A loop proline, with acidic side chains nearby on either side, marks this site on thiamine phosphate synthase from Bacteroidota. The binder is a helical miniprotein of 66 residues. All structures and outcomes here are computed, so each verdict rests on a predicted interface rather than an experiment.

Target sequence: MEIKNNIQKGIYLVVDPSMEETVLLKRIEQALQEKIVAVQVWDNFQAGQKIIPLIDKICELCHSRDVPVFINNQWELLGEAPLDGVHFDEIPQDIKKIRRKIGKQFLTGLTCNNDLSWLSWAEKNRFDYISFCSIFPSSTSNSCELVDFETIRKTKEKSSLPVFLAGGINPENINKLNELDYEGVAVVSGIMNSDRPQEAIQNYLKNLNL

Starting binder: SEAELARLRRAFEREIRAARRLGISPGYERAFRRHFAYAGDNAEGKRRYVAILRRMVARVRREQAQ

A model of the two together, with the target as the first chain:
Amino acid sequence: MEIKNNIQKGIYLVVDPSMEETVLLKRIEQALQEKIVAVQVWDNFQAGQKIIPLIDKICELCHSRDVPVFINNQWELLGEAPLDGVHFDEIPQDIKKIRRKIGKQFLTGLTCNNDLSWLSWAEKNRFDYISFCSIFPSSTSNSCELVDFETIRKTKEKSSLPVFLAGGINPENINKLNELDYEGVAVVSGIMNSDRPQEAIQNYLKNLNL
Amino acid sequence: SEAELARLRRAFEREIRAARRLGISPGYERAFRRHFAYAGDNAEGKRRYVAILRRMVARVRREQAQ
Repeated sequence: MEIKNNIQKGIYLVVDPSMEETVLLKRIEQALQEKIVAVQVWDNFQAGQKIIPLIDKICELCHSRDVPVFINNQWELLGEAPLDGVHFDEIPQDIKKIRRKIGKQFLTGLTCNNDLSWLSWAEKNRFDYISFCSIFPSSTSNSCELVDFETIRKTKEKSSLPVFLAGGINPENINKLNELDYEGVAVVSGIMNSDRPQEAIQNYLKNLNL
Repeated sequence: SEAELARLRRAFEREIRAARRLGISPGYERAFRRHFAYAGDNAEGKRRYVAILRRMVARVRREQAQ
């Protein structure tokens, strides 16, 4: 199973499962009217939430459009729902053990930073893609270091892994990324907090592919 | 075992046929076939996917009956 290859730069949609379910599913369905590279379920689950039924519904919507679904960090769920892969925010302690325990092939992604040894680790461990966070300043987190454009350039020189850019990216600044080589951008609030997710995606795409 | 894997393949195909009768999309079916294949000769992995598919078929059936 592979993340969908794309000649044009695409949108990697991250969704917050703490959003009310009816609203969440409707916004995902609206977003799926546009070409989405993947959907990631952020591990921001509420206490007592019925996780598996929600994931089943998200997978049904996304798979009907041939869009893969990733779980953020909680790799155990790969064995309990029809998830296509897992995205790790940090290098996992024992990826070989995780792969043995799940007992099937699945896609893997890693959030990288300015330390290129993380890219090297992802390649050595046959990850399917990486992301960089944060590209632009974000007011919601002091733990995300800014990622230098030179880090991204060096990554594309050294690796054929698909690269997604995240953090502080909006329709007004996304064109600043046109000097870089990458496969797409990962977005949460700019799309999922919109009453009109399809229109929000169109605004990202308009400036992404100039 | 080959016998267990053969039973799991038959169970999987039965559930796929049930899902088709309920009108699932081709994309949805492609995803389940991919996941079943990706378990390879791992009987536990295939068994998990048959169970997942059964759960999702049962849910669709309930929703259509409402």

That proline is the target's Pro82. At the start, the binder's third helix lies against it and forms salt bridges with target Asp56 and Glu60, while the second helix meets target His63, Asp66 and Asp84. Each round compares a substitution with the incumbent, the best design so far.

## Round 1: p.His35Phe

Binder His35, on the second helix, hydrogen-bonds to target Asp84 and Lys104. With phenylalanine there, the modelled interaction gets much weaker, and histidine stays. The binder adopts a different pose, with Phe35 against target Val37, Pro162 and Phe164. Histidine's polar ring probably helps specify where the helix docks.

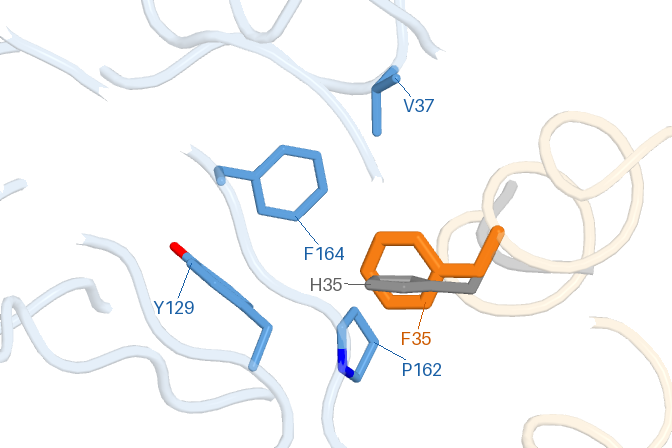
The p.His35Phe substitution with the old binder laid onto the new pose, showing the old side chain in gray, the new in orange, and target Val37, Pro162 and Phe164 in blue. Each close-up shows one of several predicted models, with close polar atoms joined by dashes; only those that persist from model to model count as bonds in the text.

## Round 2: p.Tyr38Asn

Further along that helix, Tyr38 rests on target Met1 and Gln105 and hydrogen-bonds to their backbones. The asparagine variant is predicted to bind far more tightly and becomes the incumbent. Asn38 retains the packing and backbone pairing with Gln105, but both it and binder Arg34 release Met1, and binder Met56 leaves target Pro82. Lost contacts hardly explain the gain, though a smaller side chain may sit more easily here.

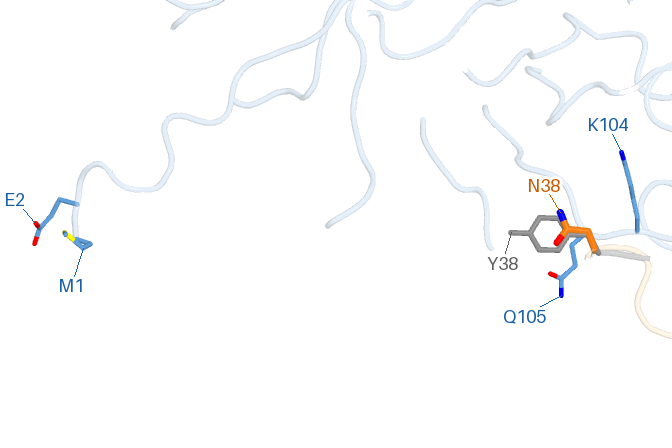
The p.Tyr38Asn substitution beside target Met1, Glu2, Lys104 and Gln105.

## Round 3: p.Arg48Ala

From the binder's third helix, Arg48 touches target Gly79 and hydrogen-bonds to the backbone of Lys101 and Ile102. Trimming it to alanine greatly weakens the modelled interaction, so arginine remains. The variant cannot be placed reliably on the target, perhaps because a methyl group is too short to reach this patch.

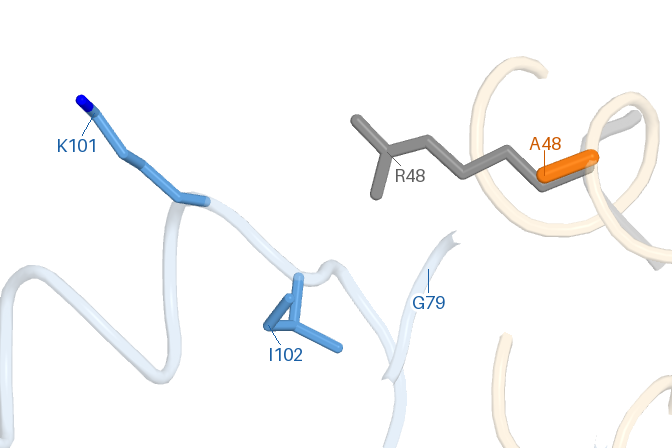
Target Gly79, Lys101 and Ile102 around p.Arg48Ala.

## Round 4: p.Tyr28His

Binder Tyr28, early in the second helix, lies against target Cys59, Glu60 and His63. The modelled interaction gets stronger with histidine, which is carried forward. His28 keeps those neighbours and adds a hydrogen bond to His63, while binder Ser25 loses its bond to target Ser64. The smaller ring seems to preserve the packing while offering a better-placed polar atom.

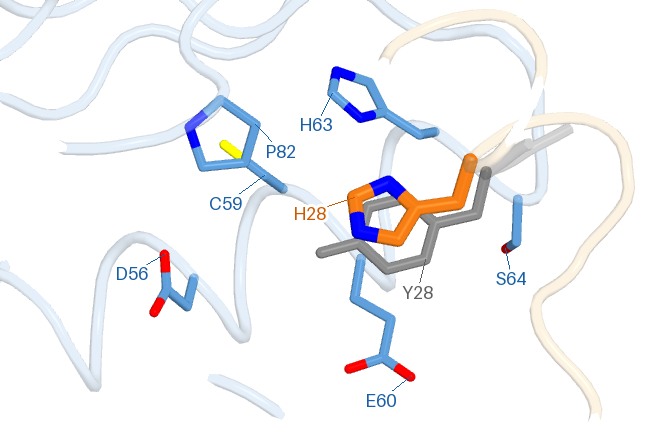
A view of p.Tyr28His with target Cys59, Glu60, His63 and Ser64.

## Round 5: p.Tyr49Gln

On the third helix, binder Tyr49 contacts target Pro82 and Lys104 and hydrogen-bonds to the backbone of Leu78 and Ala81. Glutamine gives tighter predicted binding and a new incumbent. Gln49 touches only Lys104, which binder Ala39 now also meets, and binder His35 loses its hydrogen bonds to Lys104 and the Pro82 backbone. The contacts offer no clear explanation, although relief of crowding is plausible.

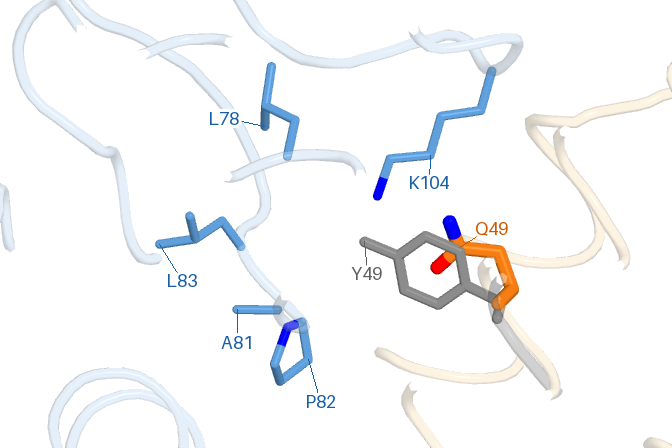
The p.Tyr49Gln substitution near target Leu78, Ala81, Pro82 and Lys104.

## Round 6: p.Ile52Asn

A helical turn later, binder Ile52 covers target Glu80, Ala81 and Pro82. Predicted binding is essentially unchanged with asparagine, and the incumbent stands. Asn52 reaches only Ala81, and binder His28 leaves Pro82. Gains elsewhere may compensate: binder His35 touches target Leu83 and bonds to Lys104, and binder Arg48 meets target Gly79.

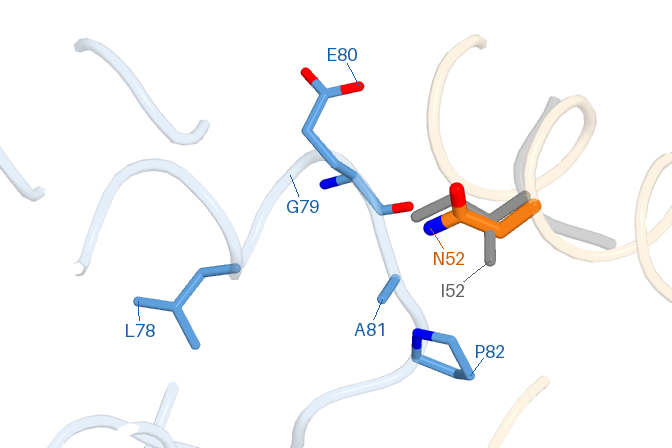
Target residues Leu78 through Pro82 alongside p.Ile52Asn.

## Round 7: p.His28Trp

In the incumbent, His28 nestles among target Cys59, Glu60, His63 and Pro82, hydrogen-bonding to His63. The tryptophan variant is predicted to bind much more weakly and is set aside. No dependable pose emerges. Since both tyrosine and histidine fit here, the fused rings are probably too large.

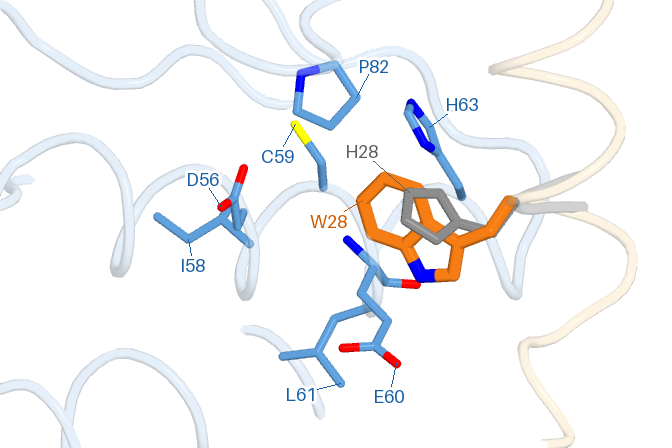
The p.His28Trp variant laid onto the earlier pose, with target Cys59, Glu60, His63 and Pro82.

## Round 8: p.His28Asp

Aspartate replaces the same binder histidine, next to target Glu60 and bonded to His63. The modelled interaction becomes far weaker, leaving His28 in place. The binder's position is again uncertain. Aspartate lacks a ring to pack against the target helix, and Glu60 may repel its negative charge.

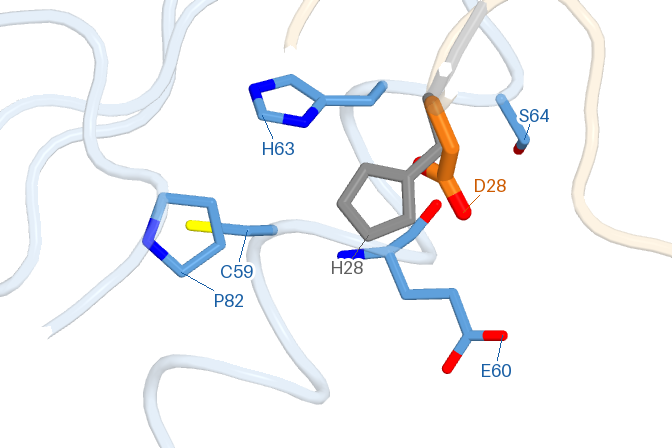
The p.His28Asp variant overlaid on the earlier pose, near target Cys59, Glu60 and His63.

## Round 9: p.Ile52Phe

This substitution puts an aromatic ring where binder Ile52 meets target Glu80, Ala81 and Pro82. The modelled interaction holds about level, so isoleucine is kept. Phe52 extends the packing to target Gly79, which binder Arg48 also picks up. Binder His35 bonds to target Lys104, while binder His28 loses Pro82. With asparagine also tolerated, the extent of packing here appears to matter little.

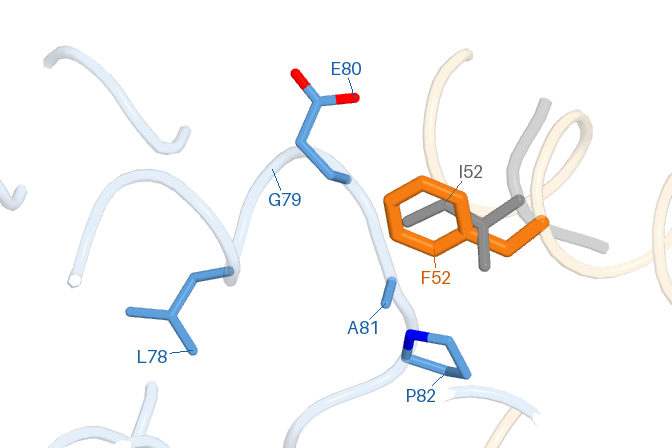
The p.Ile52Phe substitution against target Gly79, Glu80, Ala81 and Pro82.

## Round 10: p.Gln49Trp

Binder Gln49 leans on target Lys104. With tryptophan, the design is predicted to bind far more weakly, and glutamine stays. There is no trustworthy pose from which to read contacts. The order of glutamine, then tyrosine, then tryptophan suggests that bulk is costly at this position.

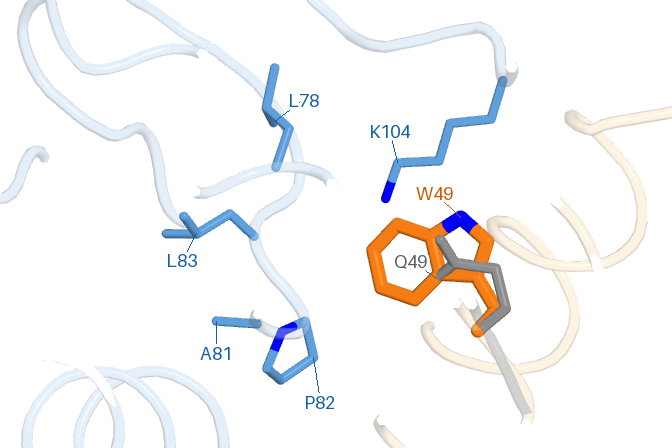
The p.Gln49Trp variant placed on the earlier pose, with target Leu78, Pro82 and Lys104.

## Round 11: p.Ile52Arg

Arginine brings a positive charge to where binder Ile52 lies over target Glu80, Ala81 and Pro82. Predicted binding weakens sharply, and the incumbent is retained. The variant finds no convincing placement despite the acidic residues nearby. As both a small polar residue and a large aromatic one are accepted, the likely difficulty is accommodating a long, charged side chain.

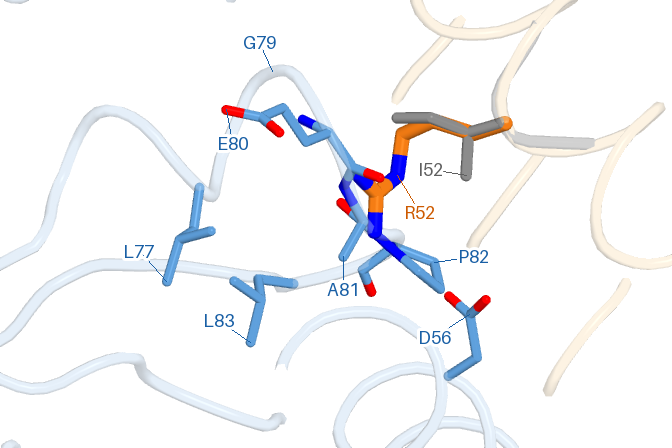
The p.Ile52Arg variant superposed on the earlier pose, beside target Asp56, Glu80, Ala81 and Pro82.

## Round 12: p.Arg48Phe

The incumbent's Arg48 hydrogen-bonds to the target backbone at Lys101 and Ile102. Phenylalanine leaves the modelled interaction about as strong as before and is not adopted. Phe48 rests on Ile102, binder Ile52 gains target Gly79, and binder Arg59 forms a salt bridge with target Asp56. Set against alanine's result in an earlier incumbent, this suggests that reach matters more than charge.

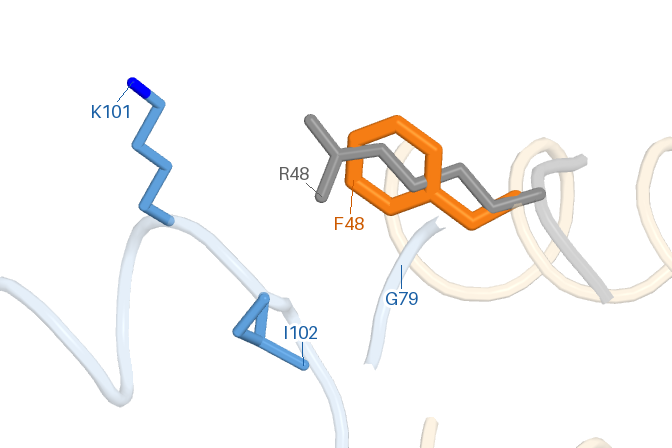
A view of p.Arg48Phe with target Gly79, Lys101 and Ile102.

## Round 13: p.His35Leu

Binder His35 now touches target Pro82 and Asp84 and hydrogen-bonds to the latter. The leucine variant is predicted to bind much more weakly and is dropped. It docks differently, with Leu35 on target Val37 and Pro162. The resemblance to phenylalanine supports the inference that polar pairing with Asp84 helps hold the original pose.

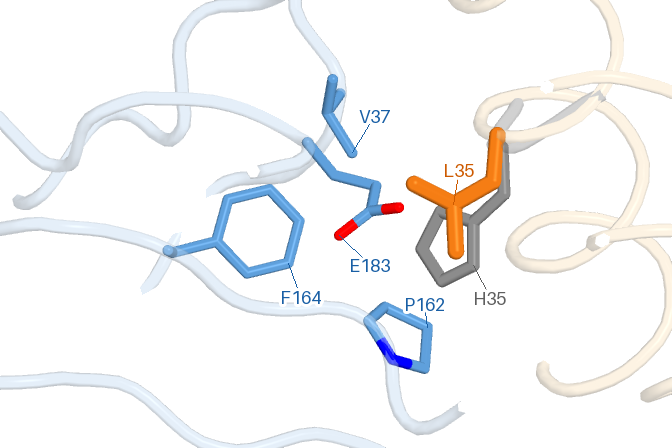
The p.His35Leu substitution with the old binder laid onto the new pose, near target Val37, Pro162 and Phe164.

## Round 14: p.Gly27Leu

Near the start of the second helix, binder Gly27 only grazes target His63 and Asp66. Leucine makes the modelled interaction far weaker, so glycine remains. In the altered pose, Leu27 contacts target Tyr12, Val37, Phe70, Tyr129 and Phe164. The original site may lack room for it, or the added hydrophobic group may favor this other surface.

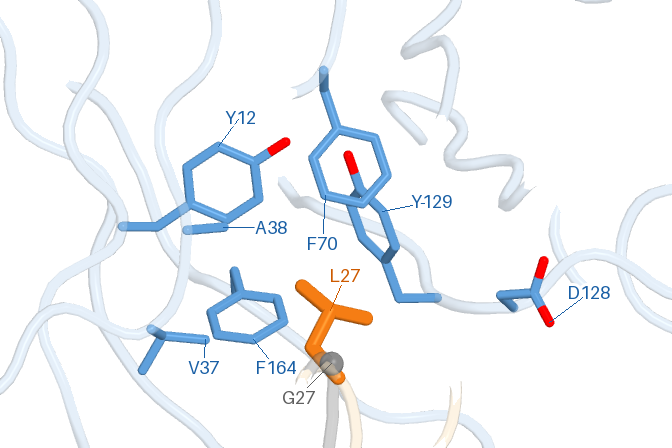
The p.Gly27Leu substitution with the old binder overlaid on the new pose, among target Tyr12, Val37, Phe70, Tyr129 and Phe164.

## Round 15: p.Ser25Pro

Binder Ser25, in the loop before the second helix, touches target Ser64. Proline makes no appreciable difference to predicted binding, and serine is kept. Pro25 contacts both Ser64 and Glu60 of the target, suggesting that the loop accepts a rigid residue and does not need the hydroxyl.

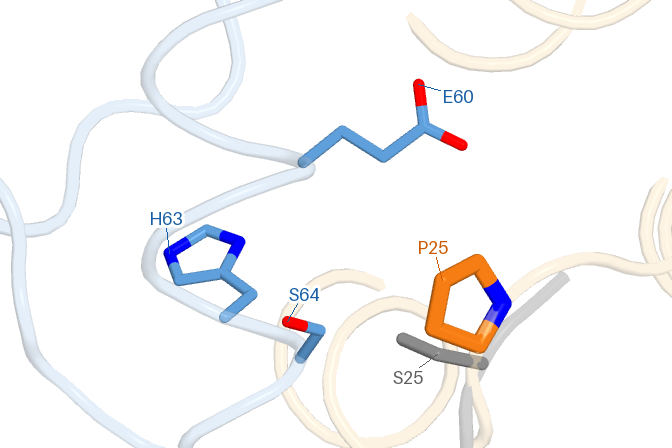
Target Glu60, His63 and Ser64 around p.Ser25Pro.

## The resulting design

The best design in the series is p.Tyr28His + p.Tyr38Asn + p.Tyr49Gln. Its interface is modelled with confidence, and it is predicted to bind far more tightly than the start.

Final binder: SEAELARLRRAFEREIRAARRLGISPGHERAFRRHFANAGDNAEGKRRQVAILRRMVARVRREQAQ

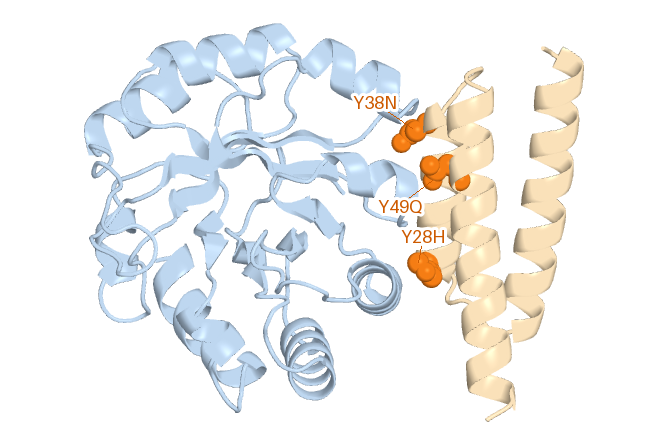
The whole final complex, with the target pale blue, the binder pale orange and the side chains that differ from the start as orange spheres.

## What the target wants

The predictions favor compact polar side chains at several binder positions: histidine at 28 to pack and bond with target His63, histidine at 35 to pair with target Asp84, asparagine at 38 beside target Gln105, and glutamine at 49 against target Lys104. Binder position 48 appears to need enough reach to meet target Ile102, which arginine or phenylalanine supplies. Around these, binder Arg30, Arg34, Arg55 and Arg59 form salt bridges with target Asp66, Asp84, Asp56 and Glu60 respectively, though their contributions are untested.

On the binder, position 52 accepts isoleucine, asparagine or phenylalanine, and position 25 takes serine or proline. The predictions disfavor tryptophan at 28 or 49, aspartate at 28, alanine at 48 and arginine at 52. They also argue against leucine at 27 and leucine or phenylalanine at 35, each of which shifts the binder onto a hydrophobic patch around target Val37, with a much weaker modelled interaction.